Designing a minibinder against an ORC1/DEAH AAA+ ATPase domain-containing protein

The starting design was a 68-residue minibinder that laid its second and third helices against a mostly helical face of the target, an ORC1/DEAH AAA+ ATPase domain-containing protein.

Target sequence: MSIDQIRSHFGFTKMPFTKEISPSDLHPNQGRLEAVARIGFLVDESAIGVITGEVGSGKTVAVRKAVSLLEPSRHSIIYLANPALGTKGIYSGIVSHLGESPCFYKTPLISQTISLLASESEKGRKVVVVCDEAHLLEGSQLEELRFLTNSDMDSSSSFALVLVGQPNLKARLRLGTFSALEPRISLRYSVPPMKSEETKSYTLHHLKLAGRTDALFSDEALGLIHQVSRGLPRAVNNLARQALIATFANKSAIVDEKSARQAISEVDSE

Starting design: MTREELKEAFKENGVSESDFEFTIKFFNANKDPGDKDFFIEIFLRLYKENKGVSDEFLKQVEDYFQSQ

Co-folded model of the target and the binder:
Amino acid sequence: MSIDQIRSHFGFTKMPFTKEISPSDLHPNQGRLEAVARIGFLVDESAIGVITGEVGSGKTVAVRKAVSLLEPSRHSIIYLANPALGTKGIYSGIVSHLGESPCFYKTPLISQTISLLASESEKGRKVVVVCDEAHLLEGSQLEELRFLTNSDMDSSSSFALVLVGQPNLKARLRLGTFSALEPRISLRYSVPPMKSEETKSYTLHHLKLAGRTDALFSDEALGLIHQVSRGLPRAVNNLARQALIATFANKSAIVDEKSARQAISEVDSE
Amino acid sequence: MTREELKEAFKENGVSESDFEFTIKFFNANKDPGDKDFFIEIFLRLYKENKGVSDEFLKQVEDYFQSQ
Repeated sequence: MSIDQIRSHFGFTKMPFTKEISPSDLHPNQGRLEAVARIGFLVDESAIGVITGEVGSGKTVAVRKAVSLLEPSRHSIIYLANPALGTKGIYSGIVSHLGESPCFYKTPLISQTISLLASESEKGRKVVVVCDEAHLLEGSQLEELRFLTNSDMDSSSSFALVLVGQPNLKARLRLGTFSALEPRISLRYSVPPMKSEETKSYTLHHLKLAGRTDALFSDEALGLIHQVSRGLPRAVNNLARQALIATFANKSAIVDEKSARQAISEVDSE
Repeated sequence: MTREELKEAFKENGVSESDFEFTIKFFNANKDPGDKDFFIEIFLRLYKENKGVSDEFLKQVEDYFQSQ
């Protein structure tokens, strides 16, 4: 079964429900809108914020959307994916993102990092550091964040720190390894799953991006997809894609309850 | 009220130009009617909670975005 055959059957200009979607095309469900707004306030106040959410909730996507709305000429965005940091540490990540080769030894690396951050501030650029998968940060990386936030206290320059992670991040921040950072967190938000009407709107939105503006999914199919996905966007995408495949295999024009049940069975067998 | 009048209201209430620009860009990205109401609710709440702005300012912001 080819993607071209499915696209032709439904008249799609591109496959719907993919994870490769630009920030401008993101569905504006309430949880995502709330997260984006809160990140904007955090950045403006040069504060430390924590954004949490279930796997597949779209928390990373919301952060990317918020960053995309910041003026590039006035913001320096440093996105640090925790797995990519490995043993390099946060200082090396910041220096590399700002276009320099990180010093090999720690002491000059720290000085280099502080100097680069000060230089960005003097240019009138607000630095935004995003630590994704923050629930996986090691104690040493935490200490780097604490040092970096403290070293900026004596200047008018500032940077915003956004910690993004799974729900256990909040509990970890109260534990000893995070206790020095936790009192400095001024904004917290947990991205909720989508409500039933949001799942419906989300599905229609993704079909619209693929060239279909009509009701391709029945209300019964959408209800089942919402129930099984529990409103998590990634799960909705998986079920909706499988439902389209089942509908194509049945040579049907509409994604009905039968196709949704087939999609649920296929996803569960994985 | 005009966009420039809103910008001045932001300035008079101590809300940064950066925050104003972010708000406008975010609004423009979410113009659909249902999203518009939710956008307005979020921003009025966050301004009230985080910026210490007057109720008059909040009303001006609401009126502006409702009219868009």

All structures here, like all gains, losses and ties, were computational estimates rather than measurements.

On binder helix 2, Phe22 sat among target Val36, Gly40, Ala66, Leu69 and Leu70, with binder Phe26 alongside. Helix 3 covered target Leu33, Ala37 and Phe41, and salt bridges lined the rim. Each design was compared with the parent sequence, the best so far, and its swaps, all in the binder, were kept only if it did better.

1. Honestly, the F22M/F38S mutant looked like a step backward in the prediction. Phe22 had filled its hydrophobic site, and Phe38 had rested on target Gln30 and Leu33. The mutant could not be placed reliably, so lost aromatic packing was only a plausible cause.

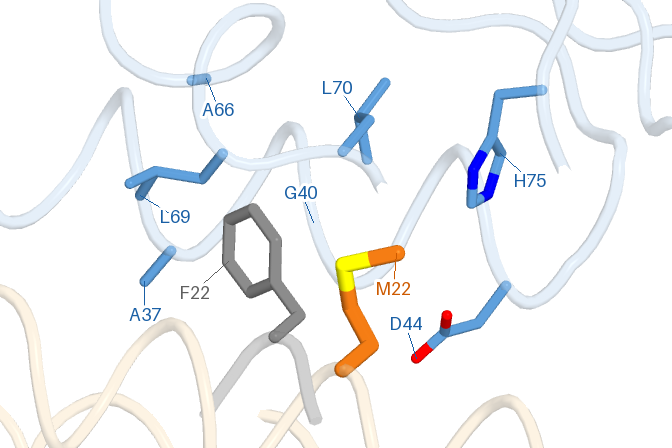
F22M near target Gly40, Ala66 and Leu69, with the old side chain gray, the new one orange and target residues blue. Only one of the repeated predictions is pictured each time, with dashes for its possible hydrogen bonds; the text counts only contacts that most of the models share.

2. The model suggested that L46W with Y47F left affinity lower than before. Leu46 had lain against target Ala37, Arg38 and Phe41, and Tyr47 against that same Phe41. Tryptophan may have been too bulky, but no dependable structure emerged to show it.

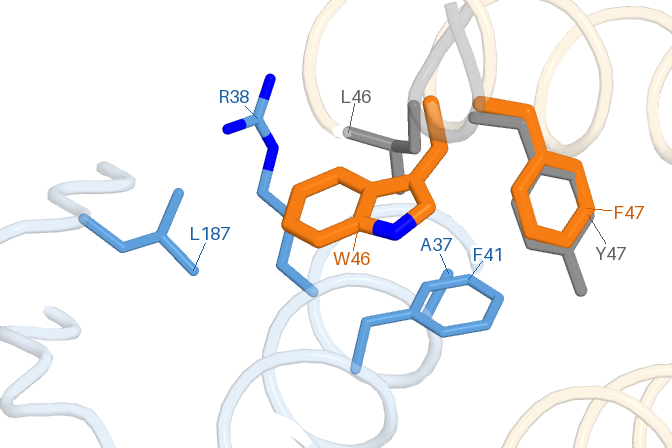
L46W and Y47F beside target Ala37, Arg38 and Phe41.

3. There was reason to expect that S18D with D19L made binding much stronger. Ser18 had only grazed the target, whereas Asp18 met target His75 and formed a salt bridge with target Arg74. Asp19 had sat close to another negative charge, target Asp44; Leu19 kept that contact without the repulsion and also reached target Phe41. Either swap could have driven the gain, and both entered the parent sequence.

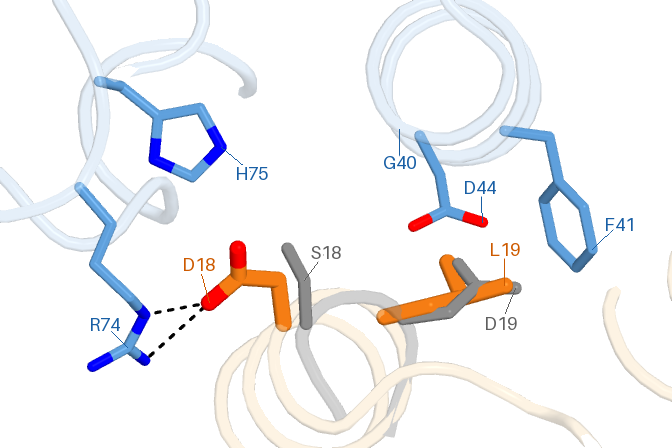
D19L and S18D with target Phe41, Asp44, Arg74 and His75.

4. In silico, S16P with F22W lowered affinity. Proline, lacking a hydrogen-bond donor, lost the bond from Ser16 to target Asp44. Trp22 kept the phenylalanine's contacts, adding target Ala37 and a hydrogen bond to the backbone of target Ala66, while binder Lys51 left target Phe41. The additions apparently did not repay the losses.

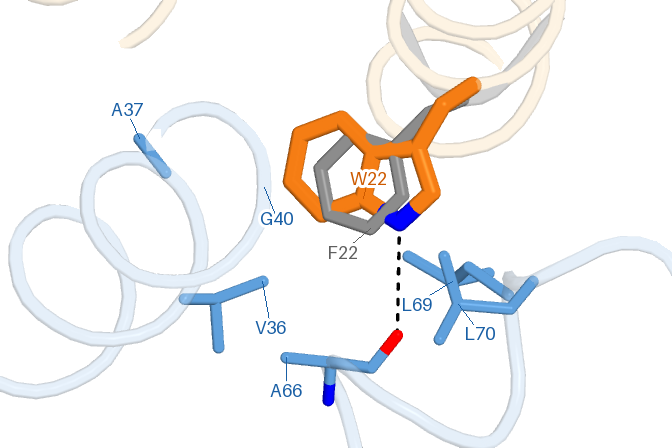
F22W among target Val36, Ala37, Ala66 and Leu69.

5. The I42V/L46V change seemed to hurt predicted binding. The valines kept the old partners, and Val42 added target Glu34. Although binder Glu49 gained a salt bridge to target Arg38, binder Phe43 lost target Ala37 and Phe41, and binder Phe38 lost target Gln30. Shorter side chains may have unsettled the seating of helix 3.

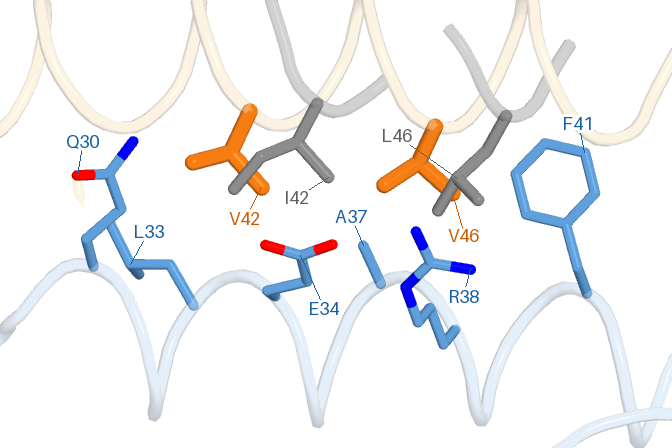
L46V and I42V facing target Leu33, Glu34, Ala37 and Phe41.

6. The L46F/Y47I mutant looked like a long step backward in the model. Phe46 lost the leucine's contact with target Ala37, and Ile47 only brushed target Phe41, where tyrosine had packed. Binder Phe43 and Lys51 also lost contacts, suggesting that this patch needed a matching shape as well as hydrophobicity.

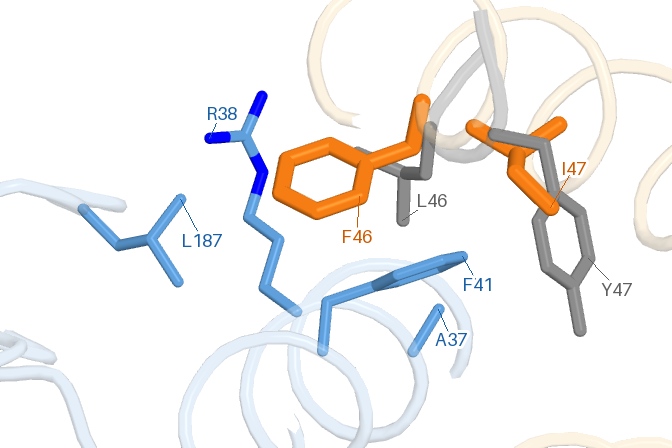
L46F and Y47I near target Ala37, Arg38 and Phe41.

7. The model suggested that N30V, D35G and F38L together left affinity higher than before. Leu38 covered target Gln30 and Leu33 as phenylalanine had, Val30 stayed as marginal as the asparagine, and Gly35 largely gave up the aspartate's contact with target Pro28. These contacts did not explain the gain. All three swaps were carried forward.

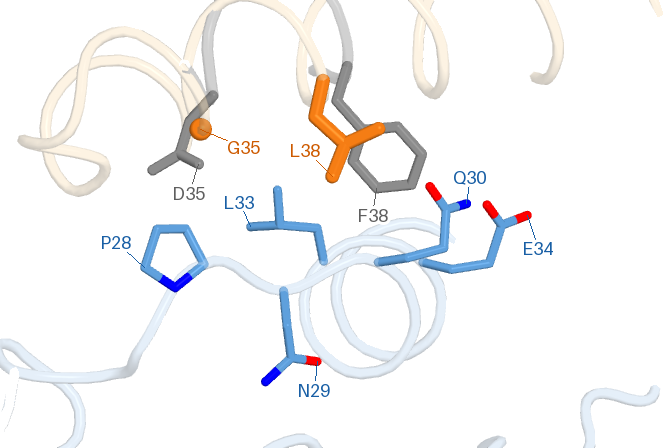
F38L and D35G beside target Pro28, Gln30 and Leu33.

8. There was reason to expect that G35K with F43I made binding far weaker. The binder docked differently. Gly35 had been near target Pro28, but Lys35 lay on target Phe41 and paired with target Glu45. Ile43 lost the phenylalanine's hold on target Ala37 and Phe41. The new salt bridge was apparently a poor trade for the old arrangement.

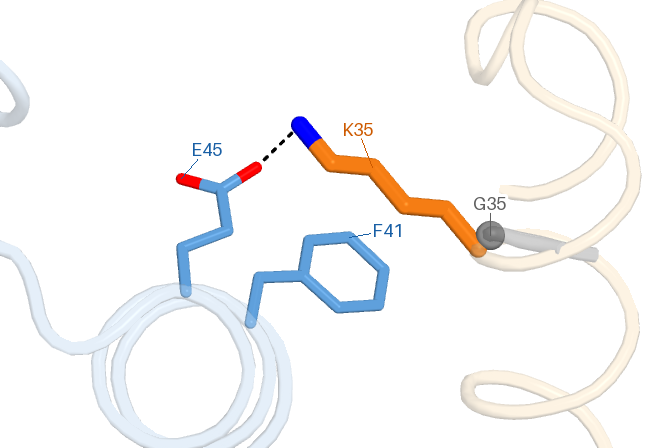
G35K with target Phe41 and Glu45, the old binder superimposed on the new pose.

9. In silico, F22I, L46R and Y47F together lowered affinity. Ile22 kept only target Leu70 from the phenylalanine's site. Arg46 paired with target Glu34, but lost target Ala37 and brought positive charge near target Arg38. Phe47 still met target Phe41, so the other swaps were likelier causes.

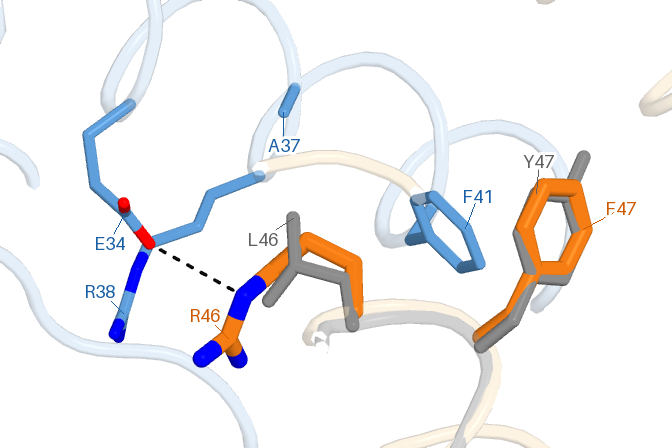
L46R and Y47F with target Glu34, Ala37, Arg38 and Phe41.

10. The L38D/Y47L change seemed to do little to predicted binding. Asp38 kept target Gln30 but lost target Leu33, Leu47 took over the tyrosine's contact with target Phe41, and binder Phe43 slipped off target Ala37. Both swaps appeared tolerable, unless their effects cancelled. Neither was kept.

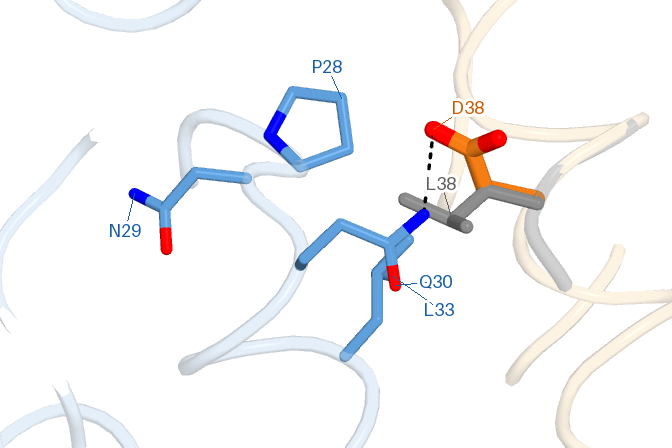
L38D near target Pro28, Asn29, Gln30 and Leu33.

11. Honestly, the F43M/Y47F mutant looked like an improvement in the prediction. Both new residues stayed on target Phe41, though Met43 gave up target Ala37. Farther off, binder Val30 settled on target Leu33, and binder Pro33 on target Pro28 and His205. Flexible methionine may have let the binder seat more closely, but its share was not isolated. Both swaps joined the parent sequence.

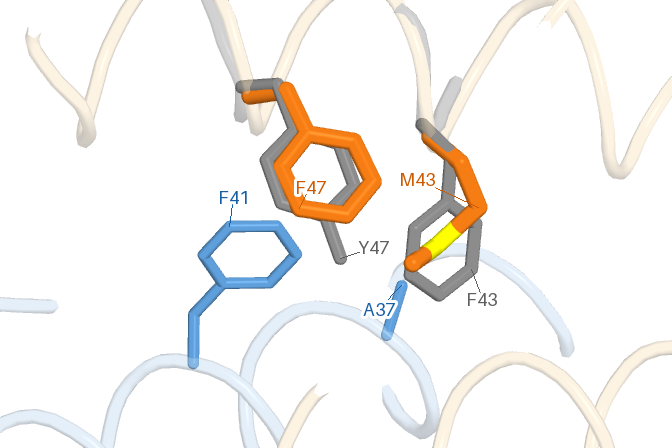
F43M and Y47F beside target Ala37 and Phe41.

12. The model suggested that L19R with M43W left affinity far lower than before. Arg19 kept the leucine's partners and hydrogen-bonded to the backbone of target Gly40, but Trp43 scarcely reached target Phe41, and binder Pro33 lost its contacts. Burying a charge or accommodating the large ring may have been costly.

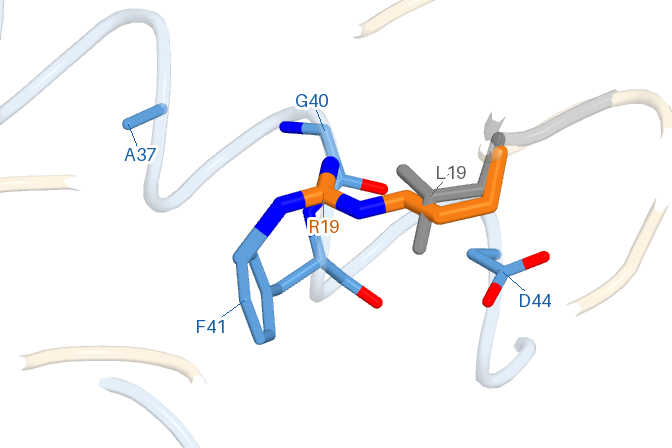
L19R with target Gly40, Phe41 and Asp44.

13. There was reason to expect that E41L with I42E made binding much weaker. Glu41 had only skimmed the target, and Leu41 found no lasting partner. Ile42 had packed against target Leu33 and Glu34, whereas Glu42 put a like charge beside the latter. Repulsion and lost packing probably outweighed its hydrogen bond to target Gln30.

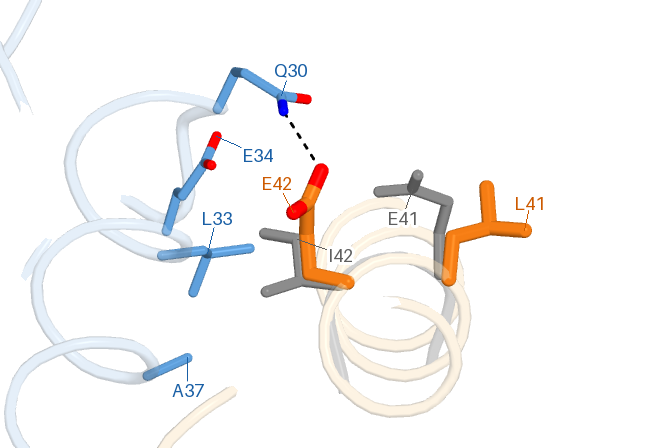
I42E and E41L near target Gln30, Leu33 and Glu34.

14. In silico, P33Y with N50D left affinity about where it was. Tyr33 kept the proline's partners and added target Leu209, while Asp50 stayed on target Phe41. Binder Val30 lost target Leu33, perhaps offsetting the addition. The parent sequence stood.

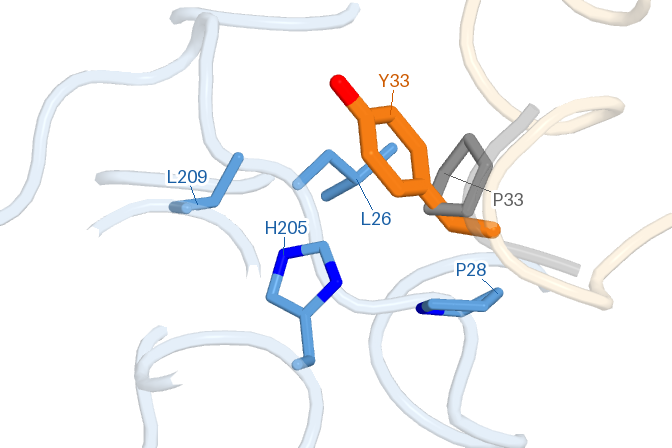
P33Y beside target Pro28, His205 and Leu209.

15. The F26Y/L38T change seemed to hurt modelled binding. Tyr26 kept the ring's contacts and hydrogen-bonded to the backbone of target Leu33, but Thr38 lost target Asn29, and binder Val30 and Pro33 lost their packing. The new bond may not have repaid those losses and the cost of burying a hydroxyl.

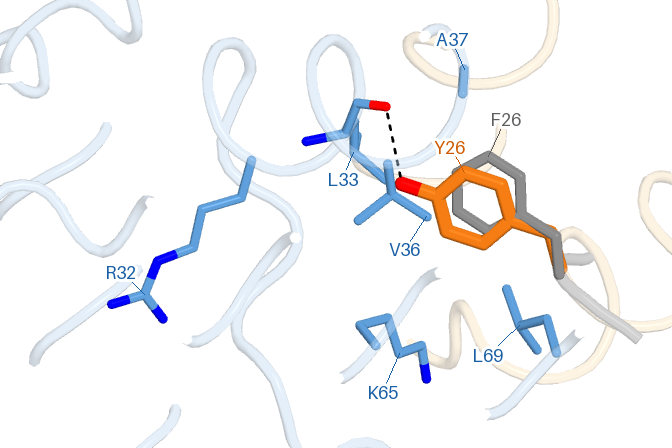
F26Y among target Leu33, Val36, Ala37 and Leu69.

16. The D18N/F22L/L46W mutant looked like a major setback in the model. Asn18 traded the salt bridge with target Arg74 for a hydrogen bond to target Asp44. Leu22 retained only target Gly40, and Trp46 only target Phe41. Any of these losses could have contributed.

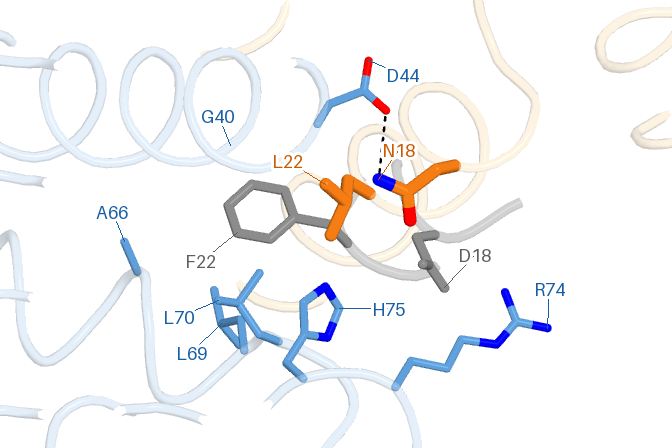
F22L and D18N with target Gly40, Asp44, Leu69 and Arg74.

17. The model suggested that F22M with L46A left affinity far lower than before. Met22 lost target Val36, Ala66 and Leu70, and Ala46 lost target Ala37 and Arg38. Both hydrophobic sites were probably left underfilled.

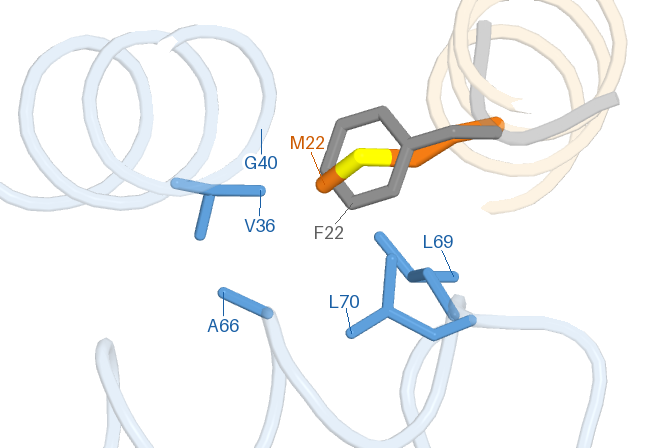
F22M among target Val36, Gly40, Ala66, Leu69 and Leu70.

The best overall was design 11, predicted to bind far better than the start. It carried S18D, D19L, N30V, D35G, F38L, F43M and Y47F.

Final sequence: MTREELKEAFKENGVSEDLFEFTIKFFNAVKDPGGKDLFIEIMLRLFKENKGVSDEFLKQVEDYFQSQ

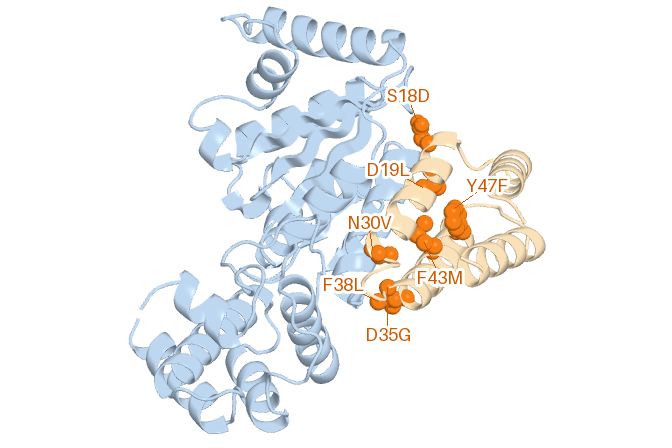
The final complex, with the target pale blue, the binder pale orange and side chains that differ from the start as orange spheres.

The predictions favored a closely fitted hydrophobic center. Binder Phe22 and Phe26 covered the surface around target Val36 and Leu69, while binder Ile42 and Leu46 followed the target helix from Leu33 to Phe41. Every design that replaced one of these binder residues fared worse, whether the substitute was larger, smaller or more polar, though other swaps always came along. Around target Phe41, the favored set was binder Leu19, Met43 and Phe47. Binder positions 33, 38 and 50 appeared more forgiving.

At the rim, the predictions favored matched charges: binder Asp18 against target Arg74, and an uncharged residue at binder position 19 beside target Asp44. Binder Lys25 and Lys51 also paired with acidic target residues, but were never varied. The changes to avoid appeared to be acids facing target Asp44 or Glu34 from binder positions 19 or 42, tryptophan at 43 or 46, and new polar bonds gained at the expense of packing.